Scientist: How does an antibody grip a surface where arginines, acidic groups and exposed tyrosines crowd together? The target is a bacterial MerR family transcriptional regulator, and the binder is an Fv, numbered sequentially along each chain.

Target: MNIKEVSDVTGLSADTIRYYERIGLIPKIARKSSGVRNFSESDVAILEFIRCFRSAGMSIERLIEYMGLVQAGDSTVEARIDLLKEEQEELRSRLSEIQQALDRLDYKIENYQTILRGAENQLFTDGGSSFKKGRG

Starting binder: VH: QVQLQQSGPELEKPGASVKISCKASGYTNKFSDMNWVKQSHGKSLEWIGLIETFFGTTSYNQKFRGKATLTVDKSSSTAYMDLLSLTSEDSAVYFCARHDIFSTSKFYWGSGTPVTVSS VL: DIELTQSPAIMSASPGEKVTMTCSASSSVEDIHWYQQKSGTSPKRWIYDTSNLASGVPGRFSGSGSGNSYSLTISSVEAEDDATYYCQQTEDDQYTFGSGTKVEIK

Here is the predicted structure of the unmutated complex.
């Protein structure tokens, strides 16, 4: 497959794919005699794998480390699991922070509506009071 | 909007060295390629090389290996090009050009740094 | 290295004329990028990935091609199109520019 076909299949831009090759996130891609990149099925699978982990929030730095361990063979399986557990813990921590921010916002929205509506109801039930202030 | 501010004009003698800077300001993508391009008076554009700004990975035009050295200082968002052993053939305007990889494929050019080599 | 040969080197056109310039690659490439450079200024990315207009580029510009042969067309030239246009390939690790086509509007 050429880079345009791979871009369509993976959803990664051609610039992104070339960049991943340049920084060593993926192995060098074979070239046809013409000089054009010729992606194998395994190359496409690697790119789809990377896309999935990037969408889950894994940093490029960590993916380079992970891919290096994969290429080193079966002796690194435990190290790979440890790295993924570190990413999982970081992701759980970010989720907790986002949840706390959401909870604070929910509280402000609930209290804003209650406080404002309470003041509005008090203003209309105390119609003479607001008229007294406006006359003053 | 990204702006690339290049260092000012250089006047040098043969055999000297010069260091040209290119500082990025405004919103910048963390992952970008900083290209360097030579343009001799009245002539075409010639690609010197690039440096990836986060990892520092470089790629050089073979013609410029040993002539140009590319570095980046992430803390100041500044890329540098060192030109060594200057000759009259090195007299040109040198541009930096930044390619942001993951955003809208934005490509930005500096205003150029004239280098004049004369005896 | 992939050499890019641009033709013609210089052309003249009157406002309203259609102009086409070519960029030939010594080896097949997937895409060509185009840059516009007006006298005394920095180049600007004009067309990327063969046919995509960069932001702010007028619709009278178009790019096409595949393999070894690419072109930039201006459907109806205007005075502001007076510039030199360069093609570029980024397929291999040795990026190259074409020699340029200077368009002079009369």
């Amino acid at each position: 497959m050429n880079i345009k076909e791979v871009s369509d299949v993976t959803g990664l831009s051609a610039d992104t794919i070339r960049y991943y090759e340049r920084i060593g996130l993926i192995p060098k891609i074979a070239r046809k005699s013409s000089g054009v990149r010729n992606f194998s099925e395994s190359d496409v699978a690697i790119l789809e794998f990377i896309r999935c982990f990037r969408s889950a929030g894994m940093s490029i730095e960590r993916l380079i480390e992970y891919m290096g361990l994969v290429q080193a063979g079966d002796s690194t399986v435990e190290a790979r699991i440890d790295l993924l557990k570190e990413e999982q813990e970081e992701l759980r921590s970010r989720l907790s922070e986002i949840q706390q921010a959401l909870d604070r916002l929910d509280y402000k929205i609930e209290n804003y509506q209650t406080i404002l509506r309470g003041a509005e109801n008090q203003l209309f039930t105390d119609g003479g009071s607001s008229f007294k202030k406006g006359r003053g | 909007q990204v702006q690339l501010q290049q260092s000012g004009p250089e006047l040098e003698k043969p055999g000297a060295s010069v260091k040209i800077s290119c500082k990025a300001s405004g919103y910048t993508n963390k992952f970008s390629d900083m290209n360097w391009v030579k343009q001799s008076h009245g002539k075409s554009l010639e690609w010197i090389g690039l440096i990836e700004t986060f990892f520092g990975t470089t790629s050089y035009n073979q013609k410029f290996r040993g002539k140009a050295t590319l570095t980046v200082d992430k803390s100041s968002s500044t890329a540098y090009m060192d030109l060594l052993s200057l000759t009259s053939e090195d007299s040109a305007v040198y541009f930096c050009a930044r390619h942001d990889i993951f955003s809208t494929s934005k490509f930005y050019w500096g205003s150029g740094t004239p280098v004049t080599v004369s005896s | 290295d992939i050499e890019l040969t641009q033709s013609p080197a210089i052309m003249s056109a009157s406002p309203g004329e259609k102009v086409t310039m070519t960029c030939s690659a010594s080896s097949s490439v997937e895409d060509i990028h185009w840059y516009q450079q007006k006298s005394g200024t920095s180049p600007k990315r004009w067309i990327y990935d063969t046919s995509n207009l960069a932001s702010g580029v007028p619709g009278r510009f178009s790019g096409s091609g595949s393999g070894n042969s690419y072109s930039l067309t201006i459907s109806s030239v205007e005075a502001e199109d007076d510039a030199t246009y360069y093609c570029q390939q980024t397929e291999d690790d040795q990026y190259t520019f074409g020699s340029g086509t200077k368009v002079e509007i009369k």

Colleague: It has to pair charges while covering hydrophobic patches. The structures and outcomes here are all computed, and no binding is measured. Each mutant is compared with the reference, the best design so far. I label binder residues heavy-chain or light-chain; all others are the target's.

Scientist: Do heavy-chain F102V and light-chain S28I help or harm predicted binding?

Colleague: Neither, really, so the reference stays. In CDR-H3, valine keeps the ring's contacts with Y19 and I60 but no longer reaches T16 or Y20. In CDR-L1, isoleucine only grazes S34 and V36, as serine does.

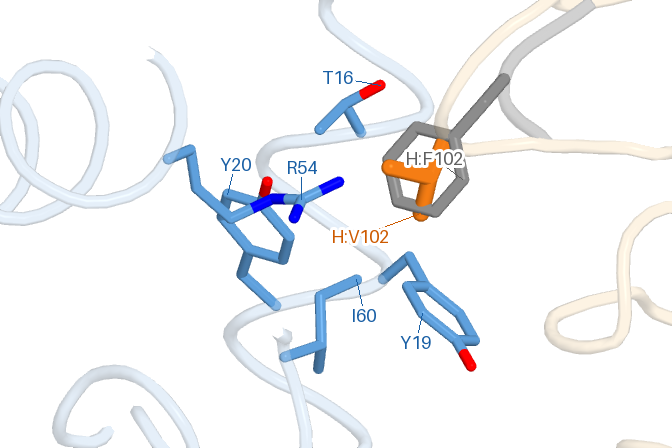
Heavy-chain F102V near T16, Y19, Y20 and I60, with the old side chain gray, the new one orange and target residues blue. Throughout, dashed lines are the polar contacts of just the one model drawn; the discussion ignores those that don't recur across predictions.

Scientist: With heavy-chain F31E and I101F, is affinity predicted to be gained or lost?

Colleague: Gained, and this becomes the reference. In CDR-H1, glutamate still lies against Y19 and I60, but adds a hydrogen bond to Y20 and a salt bridge to R54. In CDR-H3, phenylalanine extends isoleucine's Y19 contact to D15 and T16. Charge pairing and broader coverage could both contribute.

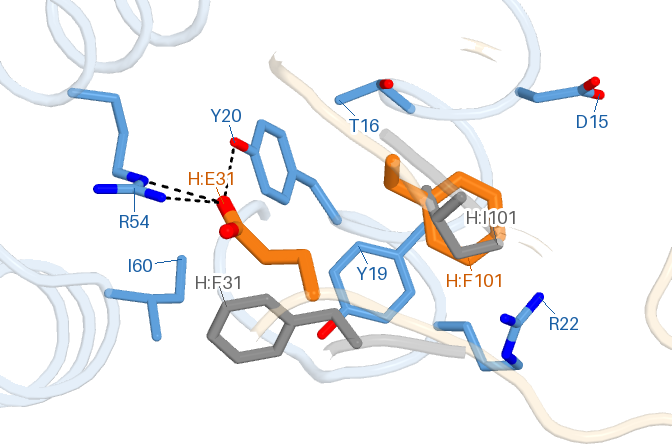
Heavy-chain F31E and I101F among D15, T16, Y19, Y20, R54 and I60.

Scientist: How do heavy-chain F102Y and light-chain D49I affect the computed favourability of binding?

Colleague: It goes down. Tyrosine hydrogen-bonds to the S55 backbone but gives up the L12 contact that phenylalanine now makes, and heavy-chain E31 loses its bond to Y20. In CDR-L2, isoleucine meets A14 and D15, removing a like charge beside D15. That apparent relief is not enough.

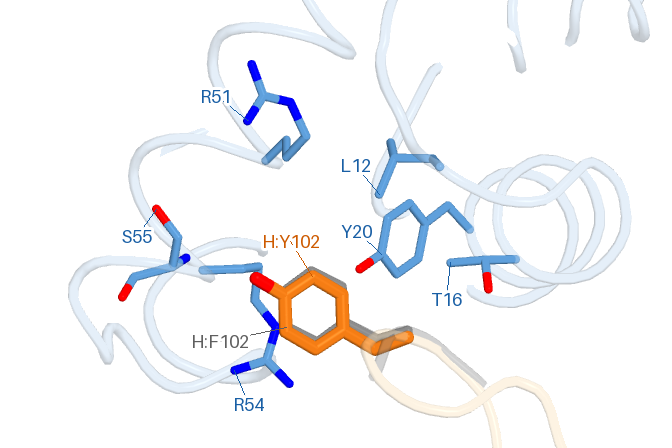
Heavy-chain F102Y near L12, T16, R54 and S55.

Scientist: Up, down or flat: predicted binding after heavy-chain F54L and S105N?

Colleague: Up, and both carry forward. Leucine in CDR-H2 touches I60 and E61 just as phenylalanine does, so a ring seems unnecessary. In CDR-H3, the longer asparagine turns serine's glancing contact with S13 into a hydrogen bond. Light-chain T90 also gains one to R18, so the credit is hard to assign.

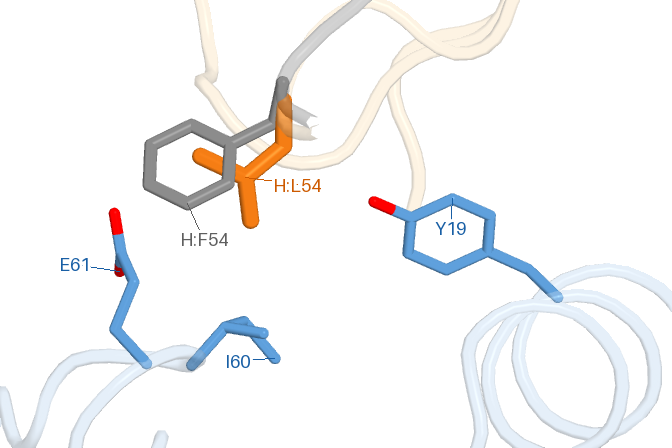
Heavy-chain F54L beside I60 and E61.

Scientist: Do heavy-chain D33E and light-chain N52K help or harm in the prediction?

Colleague: They harm. In CDR-H1, glutamate retains aspartate's salt bridge to R22 and also meets Y19. In CDR-L2, lysine brushes S7, where asparagine has no lasting contact. Neither looks damaging locally, though light-chain H33 and T90 lose hydrogen bonds to D15.

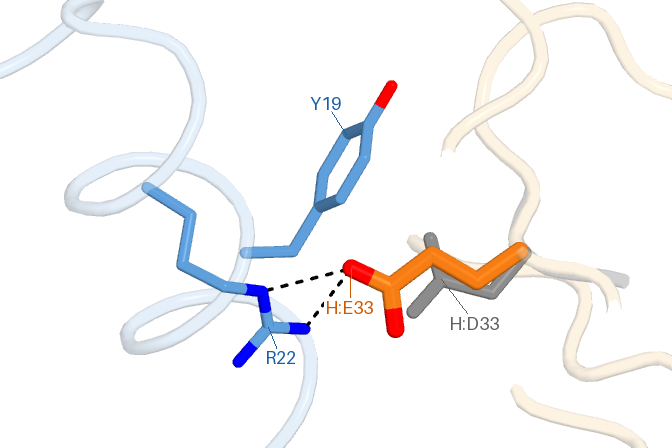
Heavy-chain D33E with Y19 and R22.

Scientist: Does the mutant with heavy-chain E52F and N105S gain or lose modelled affinity?

Colleague: It loses a great deal. Heavy-chain E52, in CDR-H2, hydrogen-bonds to Y19 and touches I23. Phenylalanine forfeits that bond and reaches R22, which loses its contacts with heavy-chain D33 and L50. Serine still bonds to S13, so I suspect the ring crowds R22's partners.

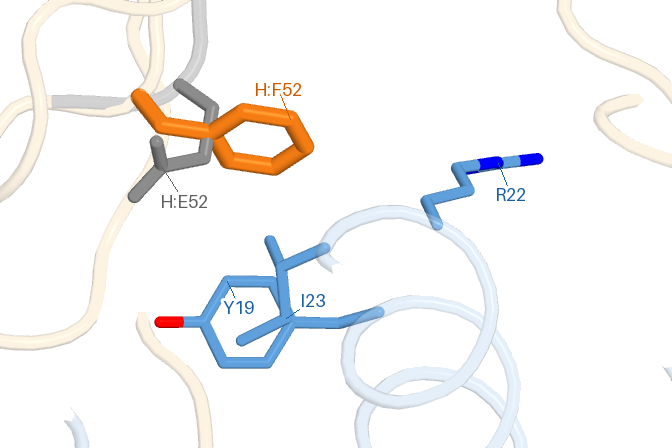
Heavy-chain E52F near Y19, R22 and I23.

Scientist: What happens to predicted favourability with heavy-chain E31V, S32Y and E52V, plus light-chain E30L?

Colleague: It falls sharply, and the model cannot place the binder reliably. The changes remove glutamates that engage Y20 and R54, Y19, and, from CDR-L1, R18 and R37. They also put a large ring where serine skims Y19. Losing so much polar pairing is a plausible cause, but there are no trustworthy new contacts to inspect.

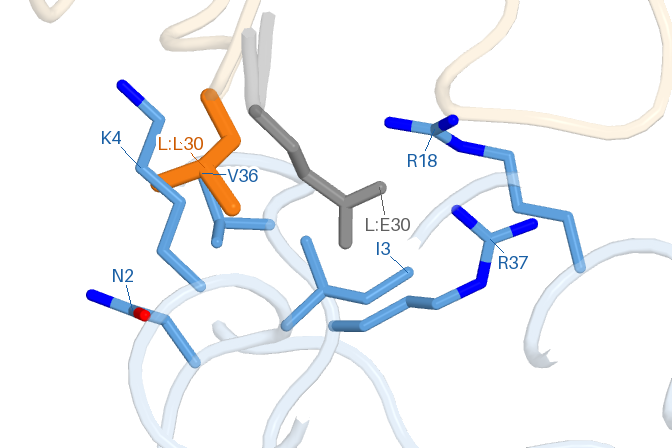
Light-chain E30L with I3, R18, V36 and R37.

Scientist: Is modelled binding up, down or flat after heavy-chain E52Y and N105S?

Colleague: Far down. Tyrosine touches Y19 and I23, but its hydroxyl does not replace glutamate's hydrogen bond. Heavy-chain L50 again leaves R22, and serine only skims S13 and D15. Bulk may be the trouble, though both ring mutants share the serine change.

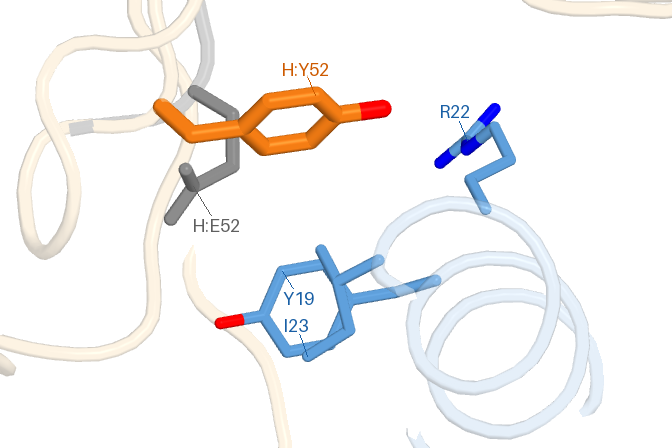
Heavy-chain E52Y among Y19, R22 and I23.

Scientist: Are heavy-chain S32A and light-chain D92S predicted to help or harm?

Colleague: Neither, and the reference stands. Alanine remains marginal to Y19, like serine. The CDR-L3 change surrenders salt bridges to R31 and R37, but neighbouring light-chain E91 picks up R31, and light-chain E30 already serves R37 in the reference. Overlapping acids may make this one expendable.

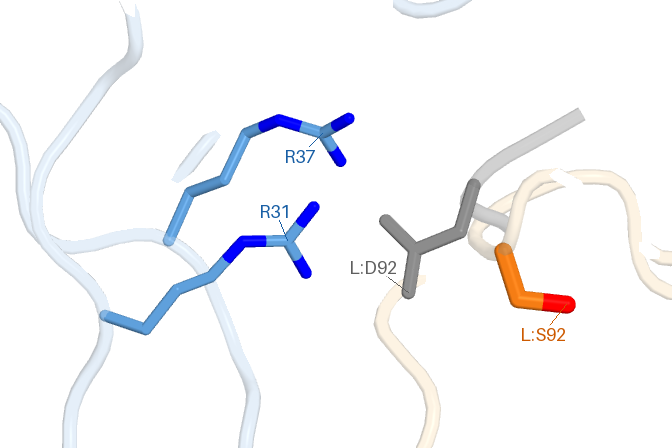
Light-chain D92S with R31 and R37.

Scientist: Is affinity expected to be gained or lost with heavy-chain E31L and F102Y?

Colleague: Lost, by a wide margin. Leucine preserves the contacts with Y19 and I60 but cannot hydrogen-bond to Y20 or pair with R54. Tyrosine keeps L12, T16 and R54 while dropping R51 and S55. The earlier mutant with this tyrosine suffers less, which suggests the acid matters, although the accompanying changes differ.

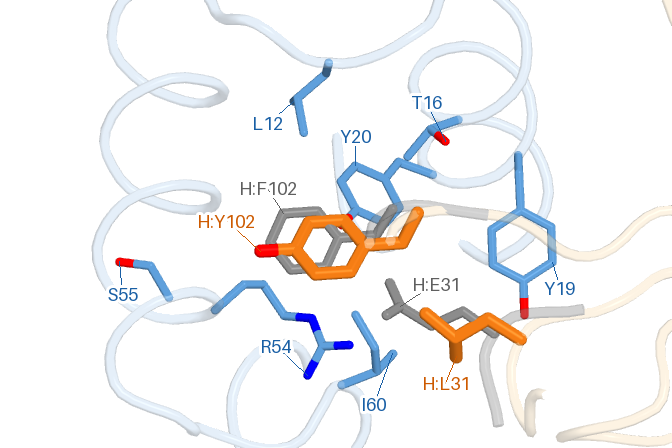
Heavy-chain F102Y and E31L near L12, T16, Y19, Y20, R54, S55 and I60.

Scientist: How does computed favourability respond to heavy-chain L54F and F101L with light-chain D49Y and D93S?

Colleague: It goes down. The restored phenylalanine adds I64, while the smaller leucine loses T16. Tyrosine replaces the like charge near D15 with hydrogen bonds and also meets S13 and A14. In CDR-L3, serine reduces a salt bridge with R22 to a hydrogen bond. The losses around T16 and R22 may outweigh the additions.

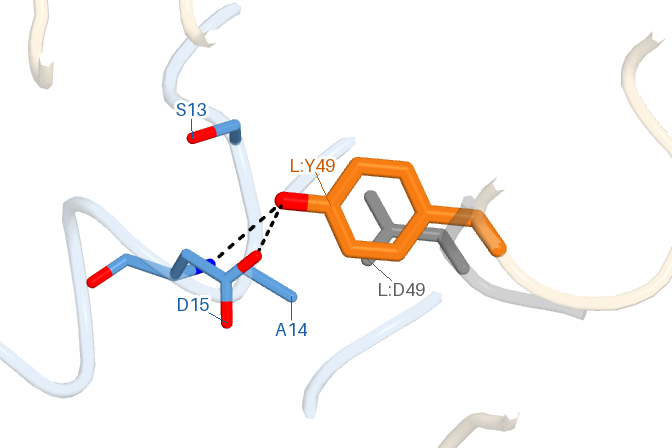
Light-chain D49Y beside S13, A14 and D15.

Scientist: Up, down or flat in the prediction: heavy-chain K30R, H99F and N105Y with light-chain E30D?

Colleague: Down. Arginine preserves the CDR-H1 salt bridge to E61, and phenylalanine in CDR-H3 rests against D15 as histidine does. Tyrosine, however, loses the S13 bond. Aspartate keeps I3 and the R37 salt bridge but lets go of R18, V36 and the R37 backbone, probably because it is a methylene shorter.

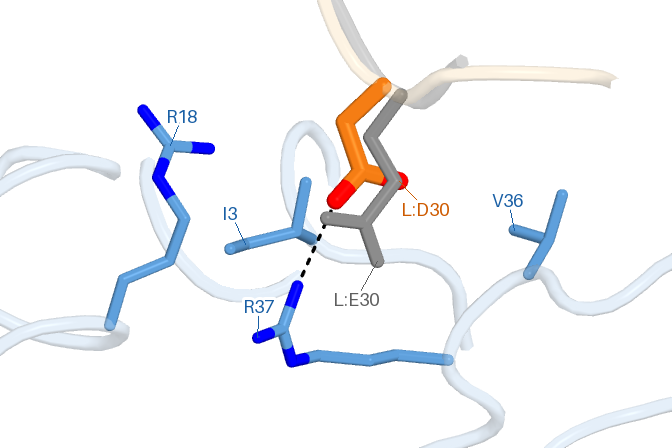
Light-chain E30D near I3, R18, V36 and R37.

Scientist: Do heavy-chain E52Y and light-chain Y95W help or harm modelled binding?

Colleague: They harm it severely. The new tyrosine trades the Y19 hydrogen bond for one to R22, which again parts from heavy-chain D33 and L50. In CDR-L3, tryptophan loses the old tyrosine's bond to R22 and finds no stable partner. A ring at heavy-chain 52 thus accompanies a large drop even with heavy-chain N105 intact.

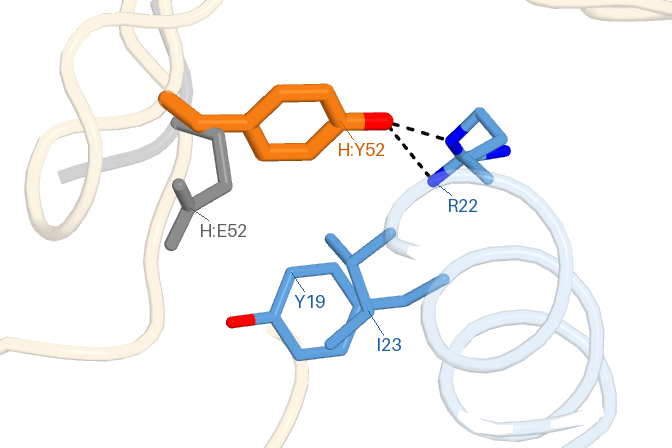
Heavy-chain E52Y with Y19, R22 and I23.

Scientist: Do heavy-chain D33E and E52S with light-chain E91S and Y95W gain or lose predicted affinity?

Colleague: They gain, making a new reference. The heavy-chain serine has no persistent contact, so the old bond to Y19 is dispensable here. The new glutamate touches Y19 while keeping the R22 salt bridge, and tryptophan now lies against R22. In CDR-L3, serine exchanges a salt bridge to R18 for backbone hydrogen bonds with R31 and R37.

Both heavy-chain D33E and light-chain Y95W appear in losing mutants, so context seems to matter. Perhaps the small heavy-chain serine leaves them room around R22.

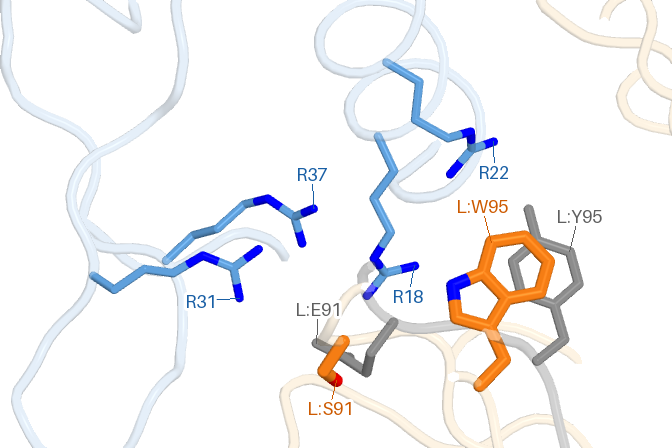
Light-chain E91S and Y95W with R18, R22, R31 and R37.

Scientist: How is predicted favourability affected by heavy-chain L50F and N105S with light-chain Y48H and W95F?

Colleague: It is essentially unaffected, so the reference stays. In CDR-H2, phenylalanine takes over leucine's contact with R22, while the smaller light-chain ring only grazes that arginine. Serine skims S13 and D15, as asparagine now does, and the framework histidine loses a faint D15 contact. Heavy-chain F102 leaves L12 and T16 without evident net cost.

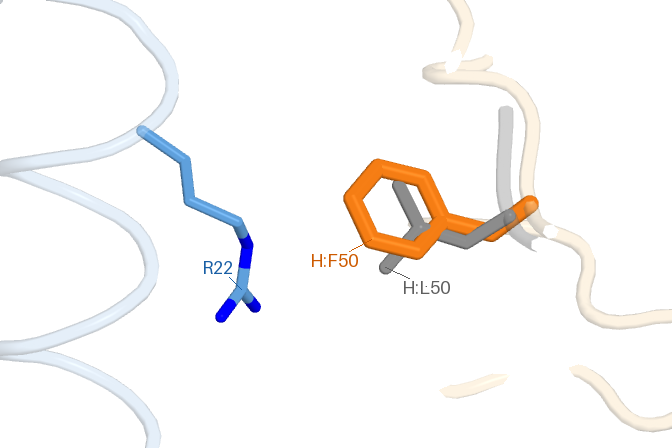
Heavy-chain L50F beside R22.

Scientist: Which design comes out best overall?

Colleague: The one carrying heavy-chain F31E, D33E, E52S, F54L, I101F and S105N with light-chain E91S and Y95W. Its interface is confidently modelled, and it is predicted to bind far better than the start.

Final binder: VH: QVQLQQSGPELEKPGASVKISCKASGYTNKESEMNWVKQSHGKSLEWIGLISTLFGTTSYNQKFRGKATLTVDKSSSTAYMDLLSLTSEDSAVYFCARHDFFSTNKFYWGSGTPVTVSS VL: DIELTQSPAIMSASPGEKVTMTCSASSSVEDIHWYQQKSGTSPKRWIYDTSNLASGVPGRFSGSGSGNSYSLTISSVEAEDDATYYCQQTSDDQWTFGSGTKVEIK

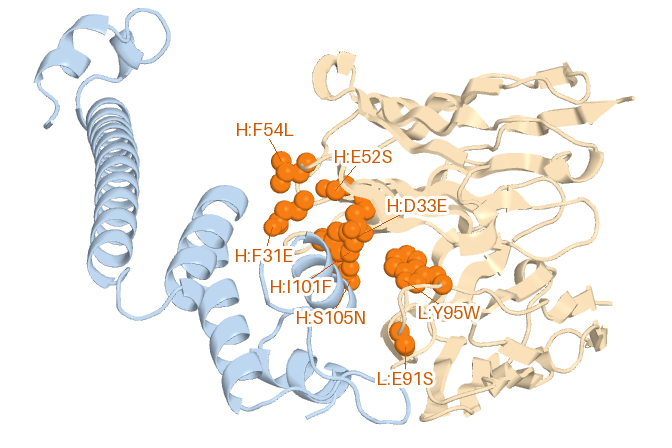
The whole final complex, with the target pale blue, the binder pale orange and side chains that differ from the start as orange spheres.

Scientist: What does this target want from a binder?

Colleague: The predictions favor well-placed acids facing its arginines: heavy-chain E31 at R54, heavy-chain E33 at R22, and light-chain E30, long enough to span R18 and R37. A base at heavy-chain 30 complements E61.

Between these, they favor hydrophobic cover: heavy-chain F101 over D15 and Y19, F102 against L12, T16 and R54, and F55 on I23 and I64. Heavy-chain L50 and light-chain W95 flank R22, though those sites tolerate some variation. The best design also has small serines at heavy-chain 52 and light-chain 91.

Avoid rings at heavy-chain 52 above all, and be wary of a hydrophobic residue at heavy-chain 31, tyrosine at heavy-chain 102, or shortening light-chain E30. Because the changes come in groups, these preferences are inferences about combinations.